User: The target is a CBS domain-containing protein from an Actinomycetes bacterium.

Target sequence: MSPTVVTVDASATLDRAAQAMMERKVGSAVIVEAGRLVGIITERDILRAVARALVPWSTPVSECMTPEPQTVSPQTSAEEALSMMLSHRFRHLPVIGDKGVMGIVSLRDLAGSEQTPVSDK

Starting minibinder: SKFEKLIEFFKRTWEKLKAANDPAKQVEFFKFLLKFDEEFEEEVEENGDGDDDDADELLHVMFRMAYAYLIFRKEQEQQ

Modelled complex:
């Protein structure tokens, strides 16, 4: 699990979301609305938005995010998370705990340790 | 390596497109990168974990170029 979690409000514009990802050096960001997870945006989503010639400073991030993404718990095993990623072709999964979004686990994070809970990644 | 040469080619191409300041060609470049990324991901799925690191690096480089495009375009429209 990446130790850095970037969260972006659903009303934020694409350029603000991309800026946050660039500054924090992360491959994805969790999108929230009223403190609740509503989506995830990834580097590929930003690339796609640019290829669509969207105007980033006036396009809300919610237009380009993956809404209501699959999530895992901190107790989910690395093997189970990897299986979800491979079967659904996801490369990132938000980790949701008792207090909300705890992080994002990536396919790269899971390489080499299938029995370890995602919280230890 | 061939992967490193590919990345350098994309970076050089992007620099030329910025200098030419042709938004339509810049968008076409990113459409090409997106298709390339989709095809590369399919190839990686067939070849295993080693290529996953290359796929992640490639996408990250493309994202950095897309971000540079966003900043460049925003500055152009505010002048």
């Amino acid at each position: 699990m990446s130790p850095t979690v970037v969260t972006v409000d659903a009303s934020a514009t694409l350029d603000r979301a991309a800026q946050a990802m660039m500054e924090r050096k992360v491959g994805s960001a969790v999108i929230v609305e009223a403190g609740r997870l509503v989506g995830i945006i990834t580097e590929r989503d930003i690339l796609r938005a640019v290829a669509r010639a969207l105007v980033p400073w006036s396009t809300p991030v919610s237009e380009c995010m993956t809404p209501e993404p699959q999530t895992v718990s901190p107790q989910t095993s690395a093997e189970e998370a990897l299986s979800m990623m491979l079967s659904h072709r996801f490369r990132h999964l938000p980790v949701i705990g008792d207090k909300g979004v705890m992080g994002i686990v990536s396919l790269r994070d899971l390489a080499g340790s299938e029995q370890t809970p995602v919280s230890d990644k | 390596s061939k992967f490193e040469k590919l990345i350098e080619f994309f970076k050089r191409t992007w620099e030329k497109l910025k200098a030419a300041n042709d938004p339509a060609k810049q968008v076409e470049f990113f459409k090409f990168l997106l298709k390339f990324d989709e095809e590369f991901e399919e190839e990686v799925e067939e070849n295993g974990d080693g290529d996953d690191d290359d796929a992640d690096e490639l996408l990250h480089v493309m994202f950095r170029m897309a971000y540079a495009y966003l900043i460049f375009r925003k500055e152009q429209e505010q002048q």

All structures and binding effects here come from computation, not experiment.

What happens with the binder swaps D52M and K74N?

Model: D52 grazes the target's R91 and L107, while K74 forms a salt bridge with target D15 and rests against W57. The mutant ranks about level with the start, which remains the running best. M52 settles against L107, and N74 keeps W57 but loses the bridge. The changes may offset each other, or neither may matter much.

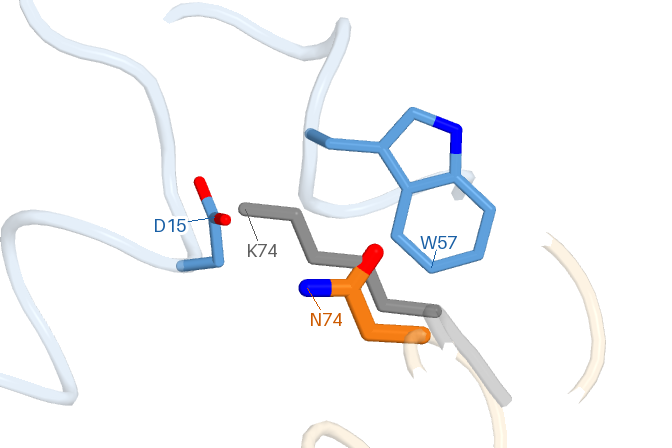
K74N beside target D15 and W57, with the old side chain gray, the new one orange and target residues blue. In every panel, a dashed line is a polar contact in that particular model; the text goes by what most predictions agree on, which may be fewer bonds.

User: What about L59I with F63W?

Model: L59 lies against target E43 and R44, and F63 nestles among target A18, M21, M22, E43 and I46. This pair is predicted to impair binding and is dropped. W63 keeps those neighbors and adds a hydrogen bond to E43, while I59 loses E43. The larger ring may fit awkwardly, or isoleucine's branching may be unsuitable here.

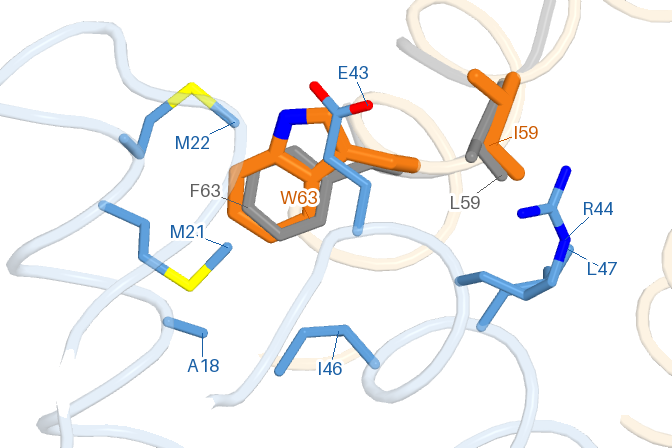
F63W and L59I among target A18, M21, M22, E43, R44 and I46.

User: And L70N with K74E?

Model: L70 touches target V50 and P56, a helical turn from K74 and its bridge to target D15. The mutant ranks lower, so the start stays. N70 loses V50, and E74 puts a negative charge near D15. Both lost hydrophobic contact and charge repulsion are plausible causes.

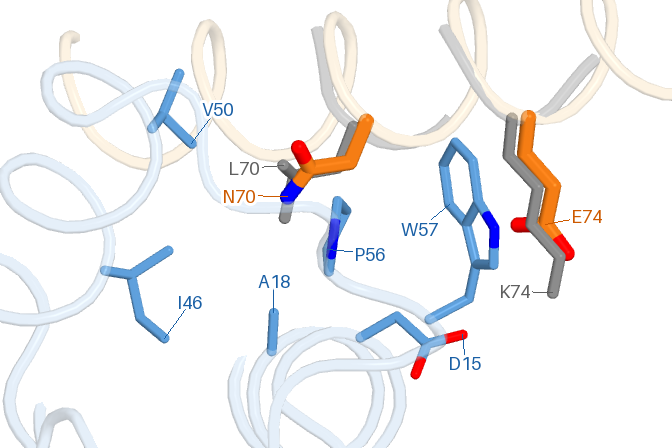
L70N and K74E near target D15, V50, P56 and W57.

User: What does A55L do?

Model: A55, in the binder's third helix, has no consistent contact with the target. Predicted binding is essentially unchanged, and alanine stays. L55 reaches target R91 and binder D52 gains target L107, but binder F30 loses target L47. Extra contact alone apparently does not ensure a better fit.

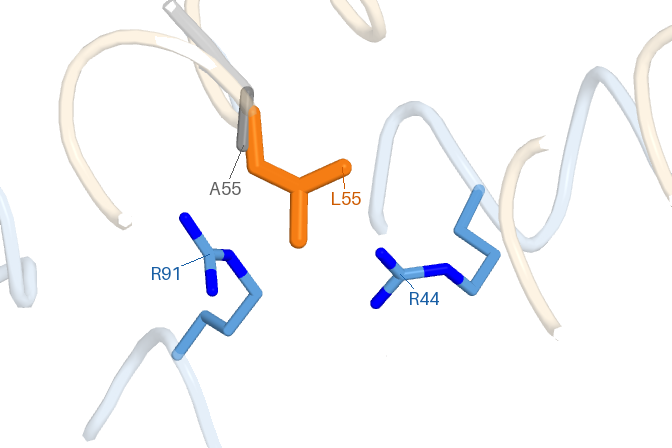
A55L beside target R44 and R91.

User: How about A66L and K74R?

Model: The small A66 sits against target V50, while K74 meets target D15 and W57. Together the swaps are predicted to impair binding severely, and neither is kept. R74 preserves lysine's contacts. L66 reaches target I46, L47 and V50, but binder V27 loses target A53 and binder L70 loses V50. Leucine's bulk may wedge the surfaces apart, though this mutant alone cannot assign blame.

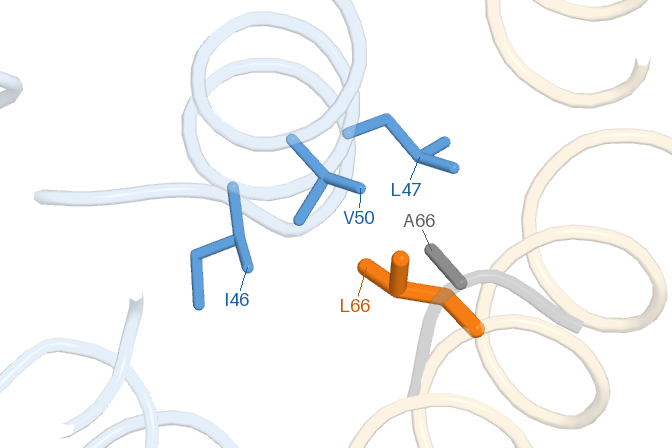
A66L with target I46, L47 and V50.

User: What comes of L59M?

Model: L59 leans on target E43 and R44. With methionine the rank hardly moves, so leucine remains. M59 keeps both neighbors and extends to target L47, suggesting that a flexible hydrophobic chain can do the same job without adding much.

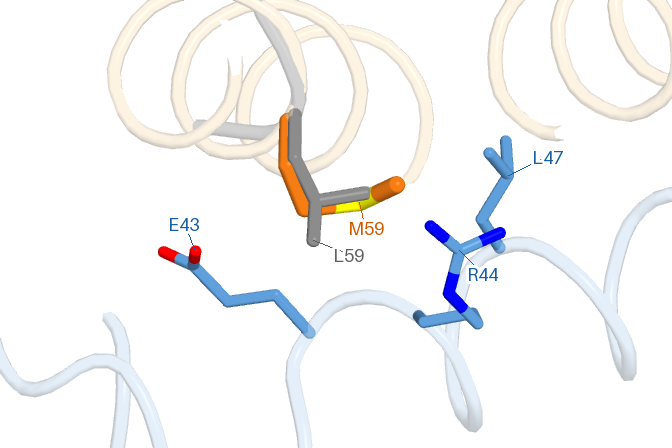
L59M with target E43, R44 and L47.

User: And F63M?

Model: The F63 ring occupies the patch formed by target A18, M21, M22, E43 and I46. This mutant ranks far lower and is discarded. M63 retains only E43, while binder L59 loses E43 and binder M62 loses target L47. A slender chain probably cannot fill the space of a broad ring, which also seems to support neighboring contacts.

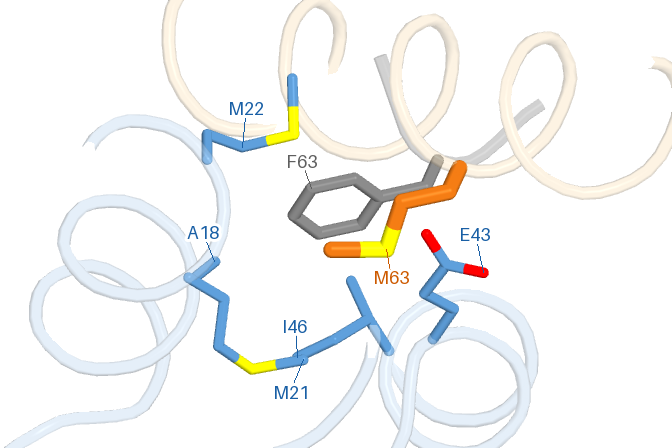
F63M amid target A18, M21, M22, E43 and I46.

User: What if H60K is paired with Y67N?

Model: H60 hydrogen-bonds to target E43, and Y67 covers target A18, Q19 and M22. The combination is predicted to impair binding, leaving the running best unchanged. Despite its complementary charge, K60 only brushes E43. N67 loses Q19, and binder A66 loses target V50. The cost could come from the missing hydrogen bond, a small polar group on a largely hydrophobic patch, or both.

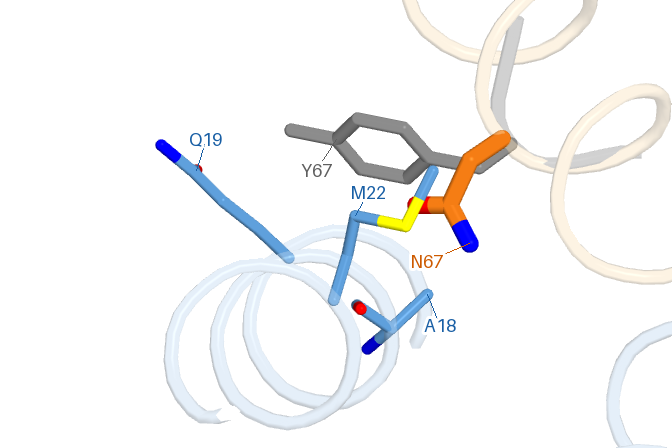
Y67N beside target A18, Q19 and M22.

User: How does L70I fare?

Model: L70, in the third helix, rests on target V50 and P56. The swap is predicted to improve binding, and this mutant becomes the running best. I70 holds both contacts and also reaches target D15. Isoleucine is similarly hydrophobic but branches nearer the backbone, a shape that may suit this surface better.

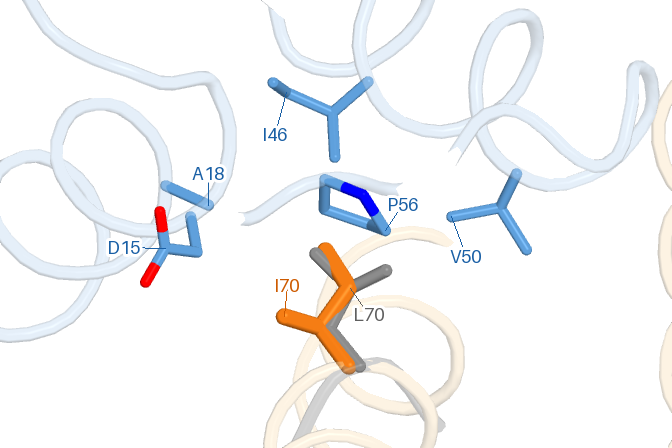
L70I near target D15, V50 and P56.

User: What about Y67V with I70M?

Model: Y67 spans target A18, Q19 and M22, and I70 meets target D15, V50 and P56. The mutant ranks alongside the running best and is not adopted. V67 gives up Q19 and binder R64 loses M22, while M70 adds target L14 and A18. Methionine's reach may compensate for the smaller valine, or both swaps may simply be tolerated.

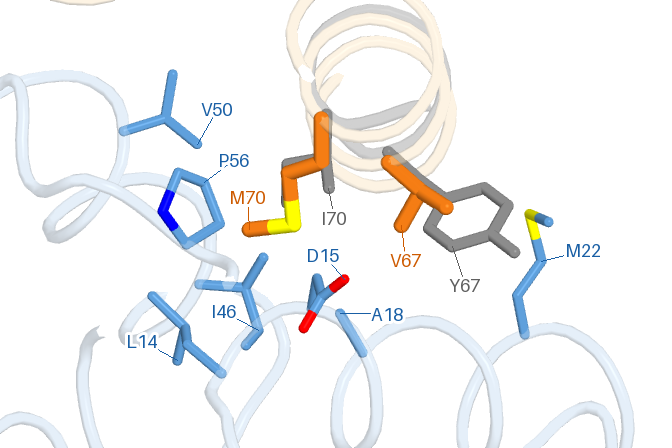
I70M and Y67V with target L14, D15, A18, M22, V50 and P56.

User: And L34K with K74Q?

Model: L34, in the second helix, touches target L47, R48 and A51, while K74 engages target D15 and W57. Little change in binding is predicted, so neither swap carries forward. K34 loses L47 but keeps R48 and A51, perhaps through its hydrocarbon stem. Q74 stays against W57 and hydrogen-bonds to D15, which may stand in for the salt bridge.

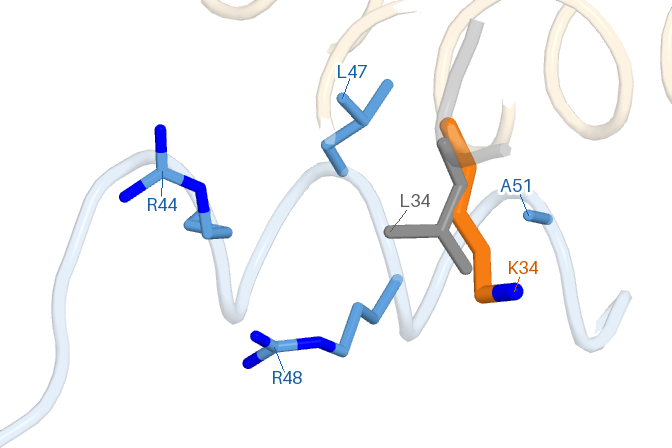
L34K beside target R44, L47, R48 and A51.

User: What happens with D56Q and F63I?

Model: D56 makes a salt bridge with target R91, and F63 contacts target A18, M21, M22, E43 and I46. The result ranks far lower than the running best and is set aside. Q56 loses the bridge and merely skims target R108. I63 touches only E43 and L47 of the target, and binder L59, H60 and M62 all lose contacts. The resemblance to F63M points to the missing ring, although D56Q may contribute.

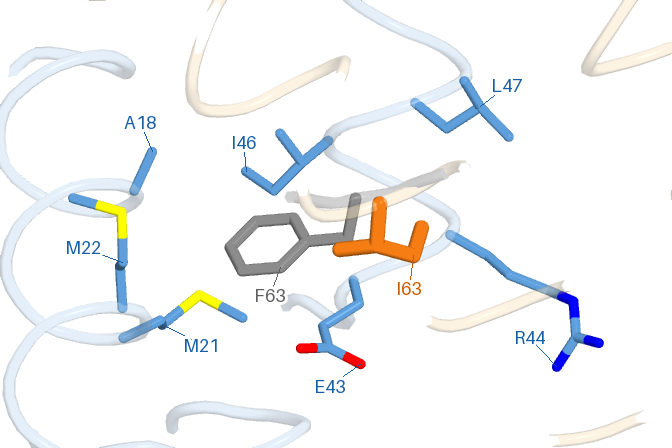
F63I among target A18, M21, M22, E43, I46 and L47.

User: How do L59M and Y67V behave together?

Model: L59 adjoins target E43 and R44, and Y67 lies across target A18, Q19 and M22. The ranking is about the same, and the running best stands. M59 again adds target L47, while V67 keeps only M22. Since L59M alone is neutral in the starting design, the ring at binder position 67 looks more dispensable than the one at 63.

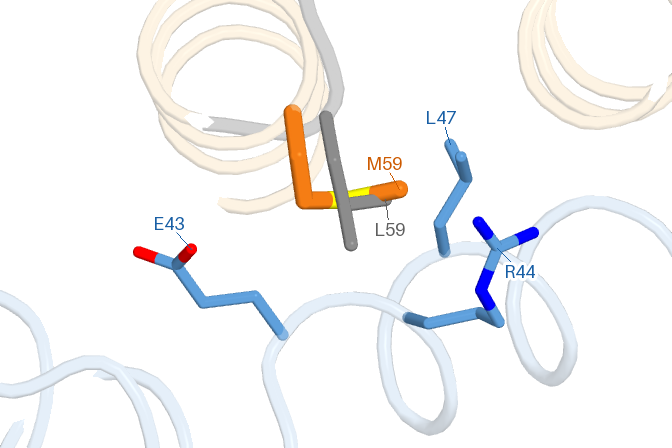
L59M next to target E43, R44 and L47.

User: What does K74R do on its own?

Model: K74 pairs with target D15 and lies along W57. Predicted binding holds steady, and lysine stays. Arginine reproduces both interactions, as suits another long, positive side chain. This implicates A66L in the earlier steep drop, though that mutant has leucine at binder position 70.

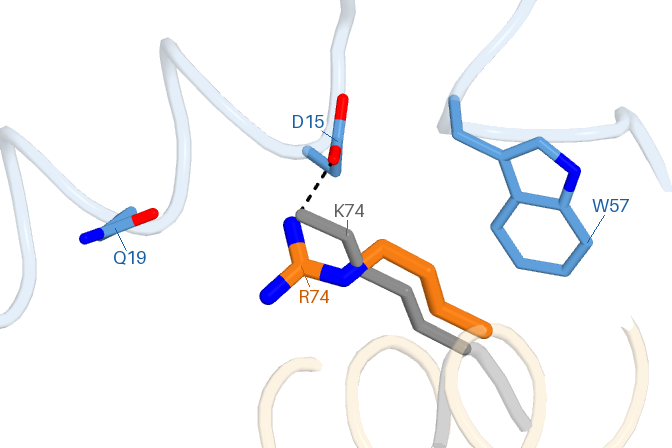
K74R with target D15, Q19 and W57.

User: And D37E?

Model: D37, in the second helix, forms a salt bridge with target R44. The mutant ranks about even and is not kept. E37 makes the same bridge, probably because the flexible arginine accommodates a longer acid.

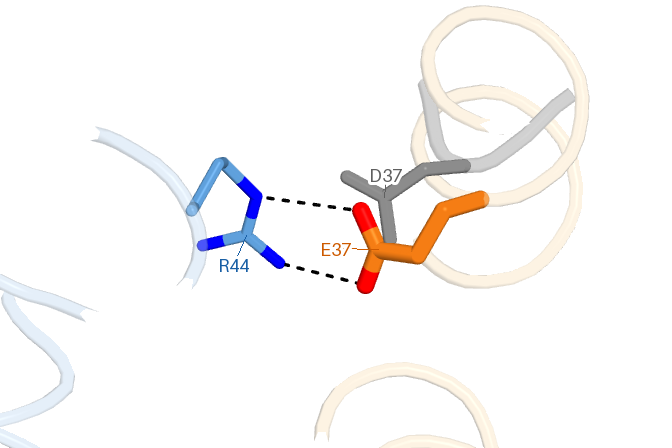
D37E beside target R44.

User: What about E41D?

Model: In the running best, E41 also pairs with target R44. The swap makes no appreciable difference to predicted binding, so glutamate remains. The shorter D41 still reaches R44, suggesting that chain length matters little here when the charge is preserved.

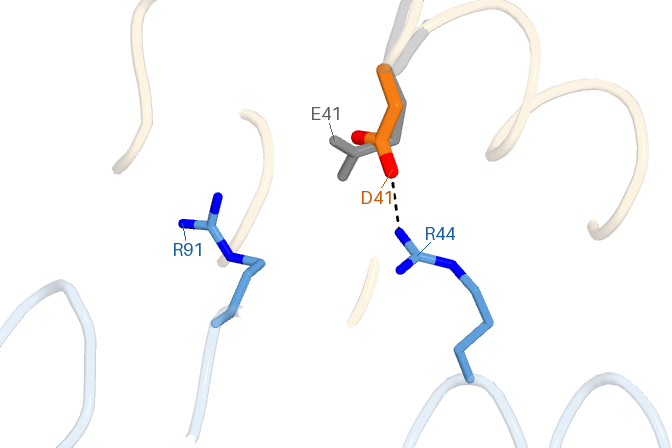
E41D near target R44 and R91.

User: How about E45W with D49L?

Model: E45, in the second helix, has a salt bridge with target R89, while D49, in the following loop, makes no lasting target contact. This mutant ranks higher and becomes the running best. W45 spreads over target L86, R89, F90 and L107, and L49 joins it on L107. New salt bridges link binder E42 to R89 and binder D52 to target R91. The pair probably helps by covering a hydrophobic patch while nearby acids satisfy the arginines, but neither swap can be credited separately.

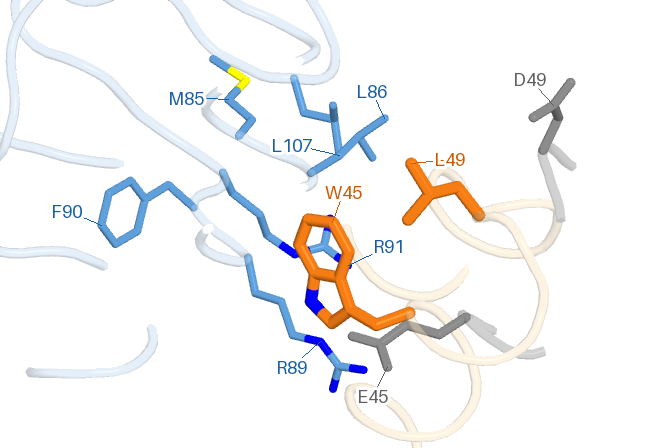
E45W and D49L with target L86, R89, F90, R91 and L107.

User: Which design is best overall?

Model: The one carrying E45W, D49L and L70I. It ranks far higher than the start, and its interface is predicted with confidence.

Final sequence: SKFEKLIEFFKRTWEKLKAANDPAKQVEFFKFLLKFDEEFEEEVWENGLGDDDDADELLHVMFRMAYAYIIFRKEQEQQ

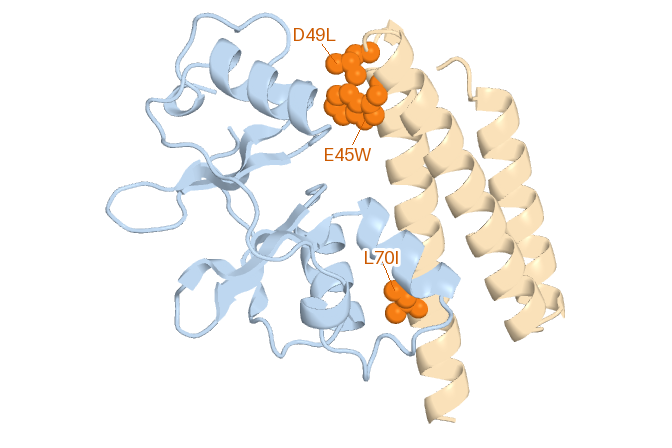
The whole final complex, with the target pale blue, the binder pale orange and the side chains from E45W, D49L and L70I as orange spheres.

User: What does this target want from a binder?

Model: The predictions favor a closely fitted hydrophobic face on the binder's third helix. Its apparent anchor is F63, set against target A18, M21, M22, E43 and I46, since every mutant replacing it ranks lower. Alongside it they favor a small alanine at 66 and isoleucine over leucine at 70, facing target V50 and P56. They also favor binder W45 and L49 together, covering the patch around target L86, F90 and L107.

Around these patches, the favored design matches charges: binder acids face target R44, R89, R91 and R108, binder H60 hydrogen-bonds to target E43, and binder K74 meets target D15. There is latitude here, with either acid tolerated at binder position 37 or 41, and arginine at 74. Methionine at 59 and, in paired swaps, valine at 67 also leave predicted binding about the same.

The predictions argue most strongly against removing the ring at binder position 63 and, by inference, adding bulk at 66. With less certainty, because the swaps come in pairs, they discourage L59I with F63W, H60K with Y67N, and a polar residue at 70 combined with an acid facing target D15.